# Side-chain edits in an antibody Fv designed against ArsR

Target, the regulatory protein ArsR: MTIADPFDAIADPNRRYLLEELRRAPKTVNELAGGLPISRPAVSQHLKALLDCNLVSVSASGTRRIYTINKPGFDRLNLWLDQFWS

Starting antibody Fv: VH: QVQLVQSGAEVKKPGASVKVSCKGSGYTFTGYSIHWVRQAPGQRLEWIGEIFPKISSAYYNQKFKGRVTLTVDISASTAYMELSSLRSEDTAVYYCARLSFSSSGHQYFDVWGQGTLVTVSS VL: DVVMTQSPLSLPVTPGEPASISCRSSQSLVDDDGYNLLNWYLQKPGQSPQLLIYGASNRFSGVPDRFSGSGSGTDFTLKISRVEAEDVGVYYCMQNFELPLTFGQGTKVEIK

Modelled complex:
């Protein structure tokens, strides 16, 4: 699943849940899936969609992949929302 | 004790639909995905899909896309799998299973329903 | 789809003898944390599957220590050090690395 549009990305409740978890702390796929009721492959699929639209970033820590919120990636969403306050 | 109890055996004609239920008890139903797996006679186990009850989010094996719908009724702690446009090759035992996890985050099916035989014959 | 291939498909064993079952995946099952996303299930005659081993090598709670799992990447092995009558059934490996989740063909273990 490849999603380039951040509006499509945040429309899915699973992806919103993952963004909220990553807002609290950077995490690996296993940390996001550990204690979560969503299967690990399903989490990985959602993280790829979030990565492809730049809402999250991934970096290496040894052999681990650490996902983090990518705040600049939210600029399109923020700009769209801001027009309703002007 | 954690249990998954499925509805009884079904006999269907080709082209019909079947809806199998899976009632969970002894645990917080919304805290775990329910997966569906089938086994045709003498064949391997085959994953159908999963549903996360808290948000009713479902994922499907593309092999069954368009013919399977997974739903839940949270108030009844029950998951459902509906398979439409039945064919003779859909004759199988259908299982529900709970996806659980270890303290280290490994995932596995720790509890399975007893299975529901669905027979499709003309 | 990740293809899971088991060998042998049929394994008659004399009681008290060891048994060894191979499972191979069409791609690596190692995740970002180094975990092997490979589980082993046993389906006894007339029963639902039950979990034996998770993460390639971890015994599930209540599983006898005669069961052990090993392997990494694409090659995995389940061993039973001394087969008992209650161990008869079909053994399946399963990957949970990517959707769809896929199982091996099964290895039928029976007493000869």
């Amino acid at each position: 699943m490849t999603i380039a549009d951040p509006f499509d990305a945040i429309a899915d409740p699973n992806r919103r849940y993952l963004l909220e978890e990553l807002r609290r702390a950077p995490k690996t796929v296993n940390e996001l899936a550990g204690g979560l009721p969503i299967s690990r492959p399903a989490v990985s699929q959602h993280l790829k969609a979030l990565l492809d639209c730049n809402l999250v970033s991934v970096s290496a820590s040894g052999t681990r992949r650490i996902y983090t919120i990518n705040k600049p990636g939210f600029d399109r969403l923020n700009l769209w929302l801001d027009q309703f306050w002007s | 004790q954690v249990q998954l109890v499925q509805s009884g055996a079904e006999v269907k004609k080709p082209g019909a639909s079947v809806k199998v239920s899976c009632k969970g008890s002894g645990y917080t139903f919304t805290g775990y995905s329910i997966h569906w797996v089938r086994q045709a006679p003498g064949q391997r186990l085959e994953w159908i899909g999963e549903i996360f009850p808290k948000i009713s989010s479902a994922y499907y094996n593309q092999k069954f896309k368009g013919r399977v719908t997974l739903t839940v009724d949270i108030s009844a702690s029950t998951a459902y799998m509906e398979l439409s446009s039945l064919r003779s090759e859909d004759t199988a035992v259908y299982y529900c299973a709970r996806l659980s996890f270890s303290s280290s985050g490994h995932q596995y099916f720790d509890v399975w329903g007893q299975g529901t035989l669905v027979t499709v014959s003309s | 789809d990740v293809v899971m291939t088991q060998s042998p498909l049929s394994l008659p064993v004399t009681p008290g003898e060891p048994a060894s079952i191979s499972c191979r995946s069409s791609q690596s099952l190692v995740d970002d944390d180094g975990y092997n996303l490979l589980n082993w299930y046993l389906q006894k005659p007339g029963q639902s599957p039950q979990l034996l081993i998770y993460g390639a090598s971890n015994r599930f709670s209540g599983v006898p220590d005669r069961f052990s799992g090993s392997g990494s990447g694409t090659d995995f092995t389940l061993k039973i050090s001394r087969v008992e009558a209650e161990d008869v059934g079909v053994y399946y490996c399963m990957q949970n690395f990517e959707l769809p989740l896929t199982f091996g063909q099964g290895t039928k273990v029976e007493i000869k």

The site on ArsR centres on a loop, L36, P37, I38 and S39, and the helical residues that follow it, R40, P41, A42, Q45 and H46. It also takes in P13, N14, N30, A33 and G34 in helices, T63 in a loop, and R64 and R65 in a strand.

All structures and binding effects described here are computed predictions, and none is an experimental measurement. Binder residues are marked heavy or light and numbered sequentially along each chain, not by an antibody convention. Each step edits the best design so far, called the reference, and is compared with it. The first reference is the starting Fv, which cannot be placed on ArsR with confidence.

## Step 1: heavy E50Q and light L99N

What happens when amide side chains replace a glutamate in CDR-H2 and a leucine in CDR-L3?

Result: Predicted binding is reduced, and the starting Fv remains the reference. Heavy E50Q removes a negative charge with little change in shape, while light L99N makes a hydrophobic position polar. Neither design has a reliable placement on the target, so contacts cannot explain the difference or assign it to either edit.

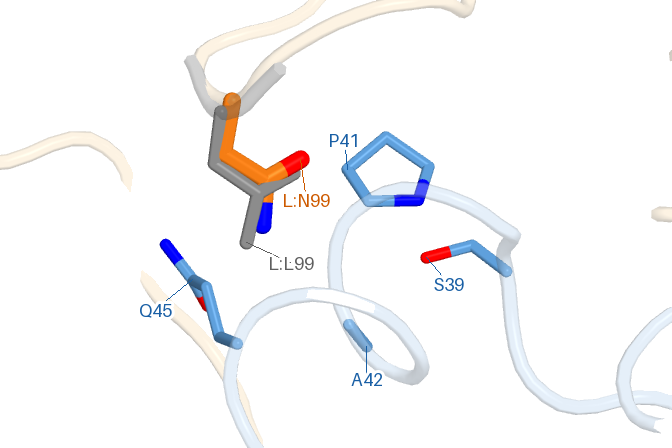
Light L99N near target S39, P41, A42 and Q45, with the old side chain gray, the new one orange and the target's residues blue. In every panel, a dashed line is a polar contact in that particular model; the text follows the consensus of the predictions, so the two can differ.

## Step 2: heavy F52N

How does the design fare with asparagine in place of this CDR-H2 phenylalanine?

Result: It is a far better predicted binder and becomes the reference. The Fv now takes a defined position, in which heavy N52 hydrogen-bonds to target N14 and rests against target P37 and I38. A small amide can both donate and accept hydrogen bonds, so it plausibly suits a spot where a phenyl ring is too bulky or leaves target N14 without a partner.

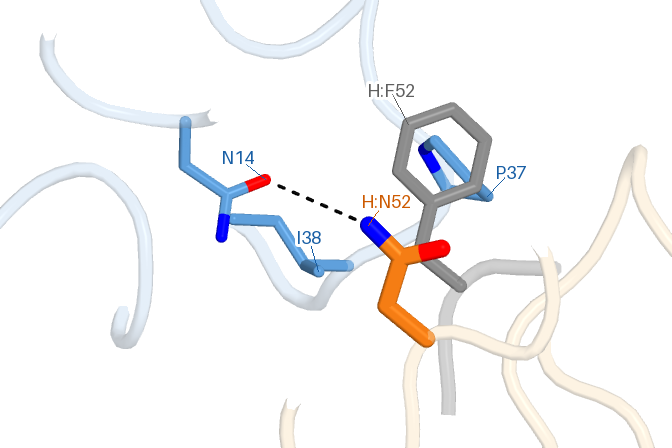
Heavy F52N with target N14, P37 and I38.

## Step 3: heavy S33R

What follows from exchanging a small CDR-H1 serine for a long, positively charged arginine?

Result: The modelled interface deteriorates sharply, and the edit is dropped. Heavy S33 only grazes target P37, I38 and S39, and with arginine the complex no longer has a dependable arrangement. The likely reason is a lack of room beside the target loop. A residue that makes little contact may still need to be small.

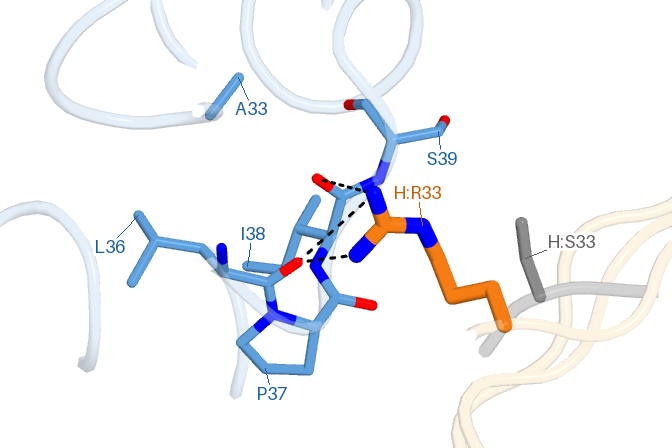
Heavy S33R with target A33 and the loop from L36 to S39.

## Step 4: heavy H35S and light E98L

How does the prediction respond to a smaller side chain in CDR-H1 together with leucine for glutamate in CDR-L3?

Result: This variant is expected to be a weaker binder, so the reference stands. Heavy H35 lightly touches target S39, whereas serine has no consistent contact. Light residue 98 only brushes target P41 in either form, but its neighbour, light L99, loses its packing against target Q45. The edited residues may help position the loops around them, though their effects cannot be separated here.

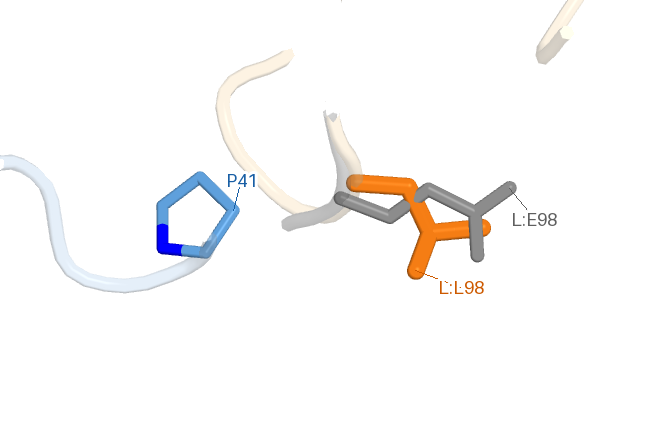
Light E98L with target P41.

## Step 5: heavy L99D

What is the effect of turning this CDR-H3 leucine into aspartate?

Result: Predicted binding is greatly reduced, and leucine stays. Heavy L99 packs against target S39, which the shorter aspartate hardly reaches. Beyond the lost packing, the edit probably puts a charge where it is partly shielded from water and has no partner to repay that cost.

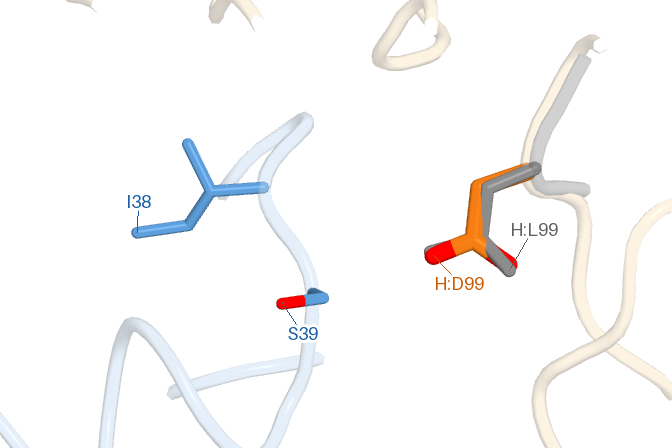
Heavy L99D with target I38 and S39.

## Step 6: light D31Y and light D32L

What happens when adjacent CDR-L1 aspartates become tyrosine and leucine?

Result: The design is a much poorer predicted binder, and neither edit is kept. Light D31 hydrogen-bonds to target N30, while tyrosine lies against target V29 instead. Light D32 packs against target R65. Leucine keeps that contact, adds packing with target R64 and makes a backbone hydrogen bond to target T63. Light Y35 also gains contact with target R40.

Added contacts therefore need not mean a better interface. A reasonable inference is that they do not compensate for losing the bond to target N30 and the negative charge beside an arginine-rich surface.

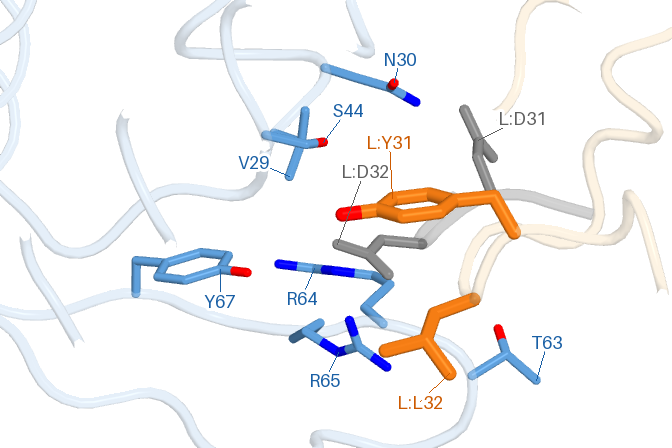
Light D31Y and D32L with target residues including V29, N30, T63, R64 and R65.

## Step 7: light L99F

How does phenylalanine compare with leucine at this CDR-L3 position?

Result: The modelled interface deteriorates, and the reference keeps leucine. Both side chains sit against target P41, A42 and Q45, so the contacts do not explain the outcome. The larger, flat ring may simply fit this helical surface less well.

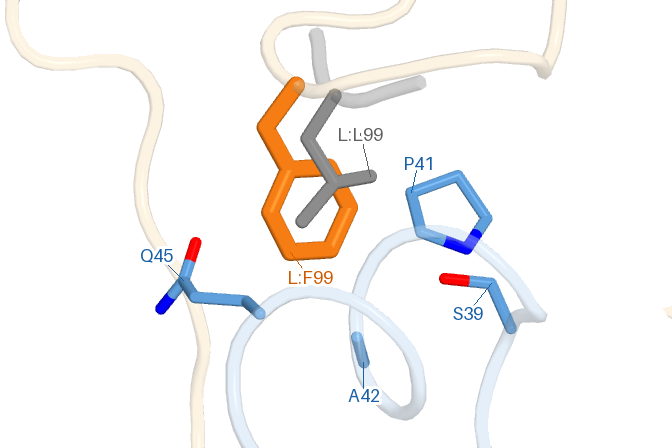
Light L99F with target S39, P41, A42 and Q45.

## Step 8: light D32K

What does reversing the charge at this CDR-L1 position do?

Result: Predicted binding is reduced, and the edit is set aside. Like aspartate, lysine packs against target R65, but it brings a positive charge close to that of the arginine. Because this edit comes alone, it gives clearer evidence than step 6 that charge matters here.

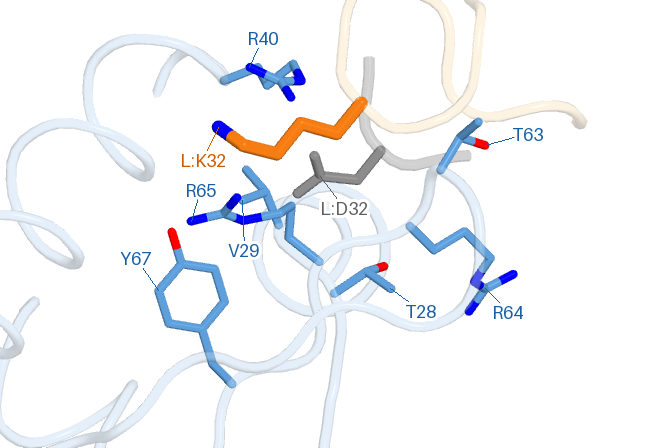
Light D32K with target residues including R40, T63, R64 and R65.

## Step 9: heavy Y32V and light D32W

How does the design respond to valine for tyrosine in CDR-H1, combined with tryptophan for aspartate in CDR-L1?

Result: It is a poorer predicted binder, leaving the reference as it is. Heavy residue 32 has only glancing contact with target P37 before and after. Light W32 covers target Y67 as well as R65, and light Y35 gains packing against target N30. The extra surface may not make up for the missing negative charge, although the heavy-chain edit could also contribute.

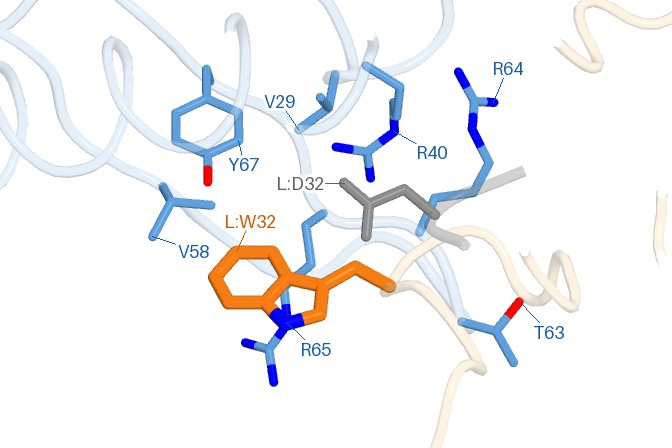
Light D32W with target residues including R64, R65 and Y67.

## Step 10: light D32E

What changes when this aspartate is lengthened to glutamate?

Result: Predicted binding is essentially unchanged, and aspartate is retained. Where light D32 rests against target R65, glutamate packs with target T28 and R64 and forms a salt bridge with target R40. It also hydrogen-bonds to the backbone of target V29 and N30 and makes a backbone hydrogen bond to target T63. Elsewhere, heavy E50 loses its packing against target S39.

Such different contacts with a similar outcome suggest that the negative charge counts for more than its exact partners. That reading also fits the leucine, lysine and tryptophan variants.

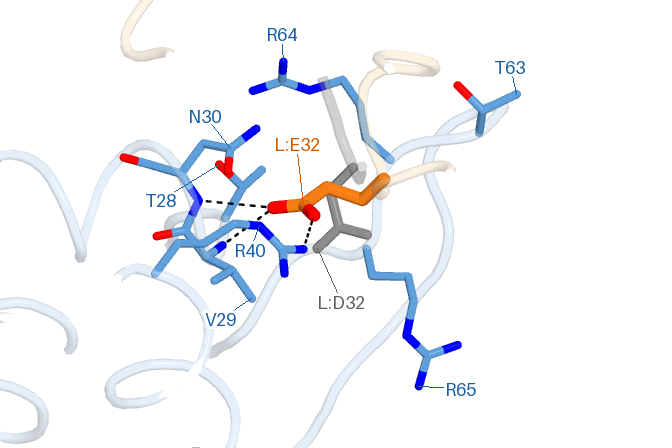
Light D32E with target residues including T28, V29, N30, R40, T63 and R64.

## Step 11: heavy I55N

What is the effect of a polar asparagine in place of this CDR-H2 isoleucine?

Result: Predicted binding is improved, and heavy I55N joins heavy F52N in the reference. Isoleucine only packs against target P13. Asparagine preserves that contact and adds a hydrogen bond to target N14. The gain probably comes from satisfying a polar group on the target without giving up the packing.

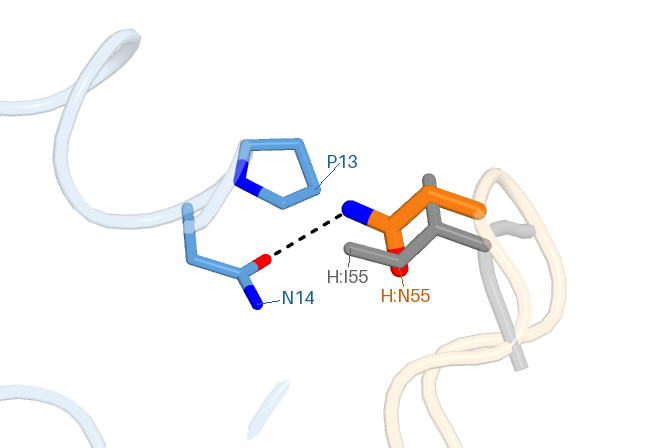
Heavy I55N with target P13 and N14.

## Step 12: heavy F101R and light N96V

What happens when a CDR-H3 phenylalanine becomes arginine and a CDR-L3 asparagine becomes valine?

Result: The design is expected to be a stronger binder, and both edits enter the reference. Heavy F101 has no lasting contact with ArsR, whereas arginine hydrogen-bonds to the backbone of target A33 and L36 and lies against target G34. Light residue 96 just skims target P41 either way. Light D32 also gains a backbone hydrogen bond to target T63 and packing with target R64.

Arginine is well suited to reaching exposed backbone carbonyls at the end of a helix. That offers a plausible explanation, but neither edit is tested alone, so the credit belongs to the pair.

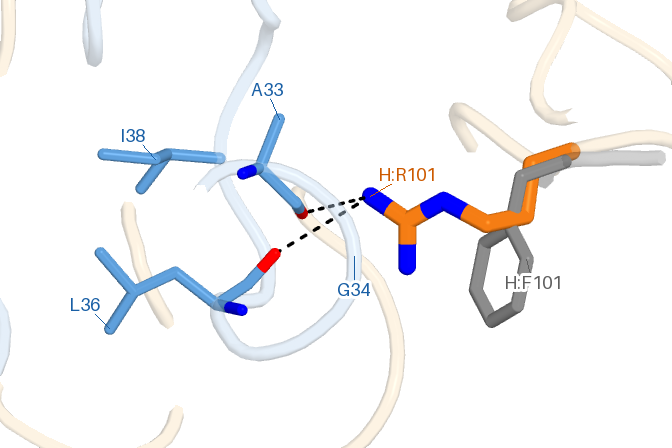
Heavy F101R with target A33, G34, L36 and I38.

## Step 13: heavy N55R

How does arginine compare with asparagine at this CDR-H2 position?

Result: The variant is a poorer predicted binder, so asparagine stays. Arginine packs against target P13 and N14 but lacks asparagine's hydrogen bond to N14. New hydrogen bonding between heavy S33 and the backbone of target P37 apparently does not offset this. Isoleucine and arginine both miss the bond to target N14, which supports it as the reason asparagine is favored.

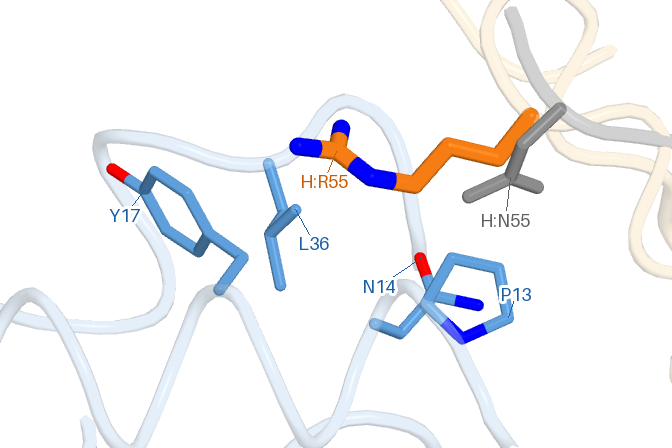
Heavy N55R with target P13, N14, Y17 and L36.

## Step 14: heavy E50Y

What follows from replacing this CDR-H2 glutamate with tyrosine?

Result: The modelled interface deteriorates severely, and the reference keeps glutamate. Heavy E50 hydrogen-bonds to both the side chain and the backbone of target S39. Tyrosine instead presses against target I38 and A42, while heavy Y59 loses its packing on those same residues and its hydrogen bond to target N14. Hydrogen bonds do appear from heavy S33 to the target P37 backbone and from heavy S57 to target D12.

The ring seems both to remove a polar anchor and to displace a useful neighbour. Step 1 is consistent with a preference for a carboxylate here, though it includes another edit.

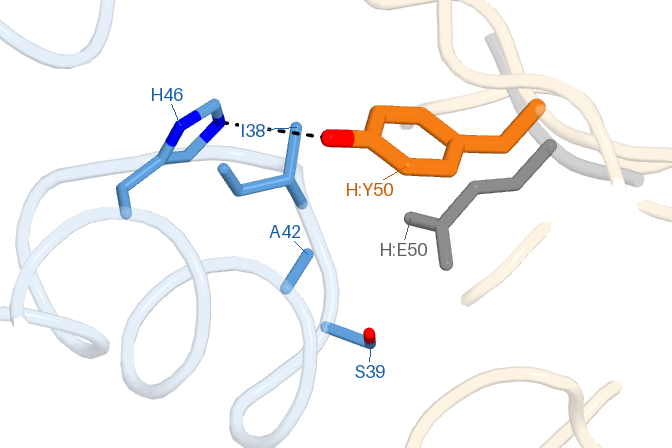
Heavy E50Y with target I38, S39, A42 and H46.

## Step 15: heavy Y32E and light V96Y

How does the design fare with glutamate for tyrosine in CDR-H1 and tyrosine for valine in CDR-L3?

Result: Predicted binding is about the same, and neither edit is carried forward. Heavy residue 32 still scarcely meets target P37. Light Y96 packs against target R40, where valine only brushes target P41, but light D32 loses its backbone hydrogen bond to target T63 and its salt bridge with target R65. The gain and the losses may roughly cancel.

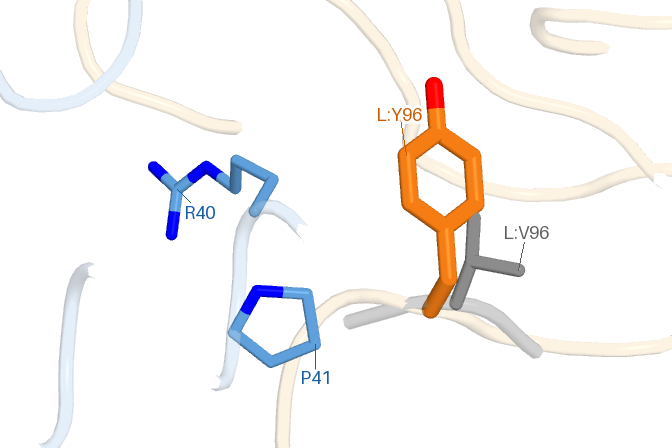
Light V96Y with target R40 and P41.

## The design with heavy F52N, I55N and F101R and light N96V

The best design of the series is the reference from step 12. It is a far better predicted binder than the starting Fv, and its interface is modelled with confidence.

Its sequence: VH: QVQLVQSGAEVKKPGASVKVSCKGSGYTFTGYSIHWVRQAPGQRLEWIGEINPKNSSAYYNQKFKGRVTLTVDISASTAYMELSSLRSEDTAVYYCARLSRSSSGHQYFDVWGQGTLVTVSS VL: DVVMTQSPLSLPVTPGEPASISCRSSQSLVDDDGYNLLNWYLQKPGQSPQLLIYGASNRFSGVPDRFSGSGSGTDFTLKISRVEAEDVGVYYCMQVFELPLTFGQGTKVEIK

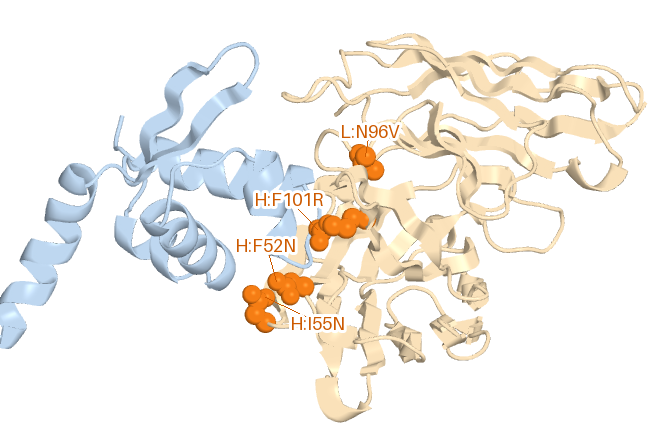
The whole complex, with ArsR pale blue, the Fv pale orange and the side chains of heavy N52, N55 and R101 and light V96 as orange spheres.

## What ArsR wants from a binder

Around target N14, the predictions favor compact hydrogen-bonding side chains at heavy 52 and 55, with asparagine the best of those tried. Heavy S57 and Y59 also bond to target N14, and heavy Y59 extends to target I38, A42 and H46.

Along the central loop, they favor a carboxylate at heavy 50 and leucine at heavy 99, both meeting target S39. Heavy P53 rests on target P37, while the long polar side chains of heavy Q107 and R101 bond to the target backbone. The benefit of heavy R101 is seen only together with light V96. On the adjoining helix, light L37 lies against target R40, and an aliphatic leucine is preferred at light 99, against target P41, A42 and Q45.

Facing target N30, R64 and R65, the predictions favor an acidic CDR-L1, with aspartates at light 31, 32 and 33. Glutamate serves about equally well at light 32.

They disfavor a long, charged side chain at heavy 33 or 55, an aromatic ring at heavy 50, heavy 52 or light 99, aspartate at heavy 99, and a positive charge at light 32. Variants that trade CDR-L1 acids for hydrophobic bulk are also poorer predicted binders, even when they touch more of the target.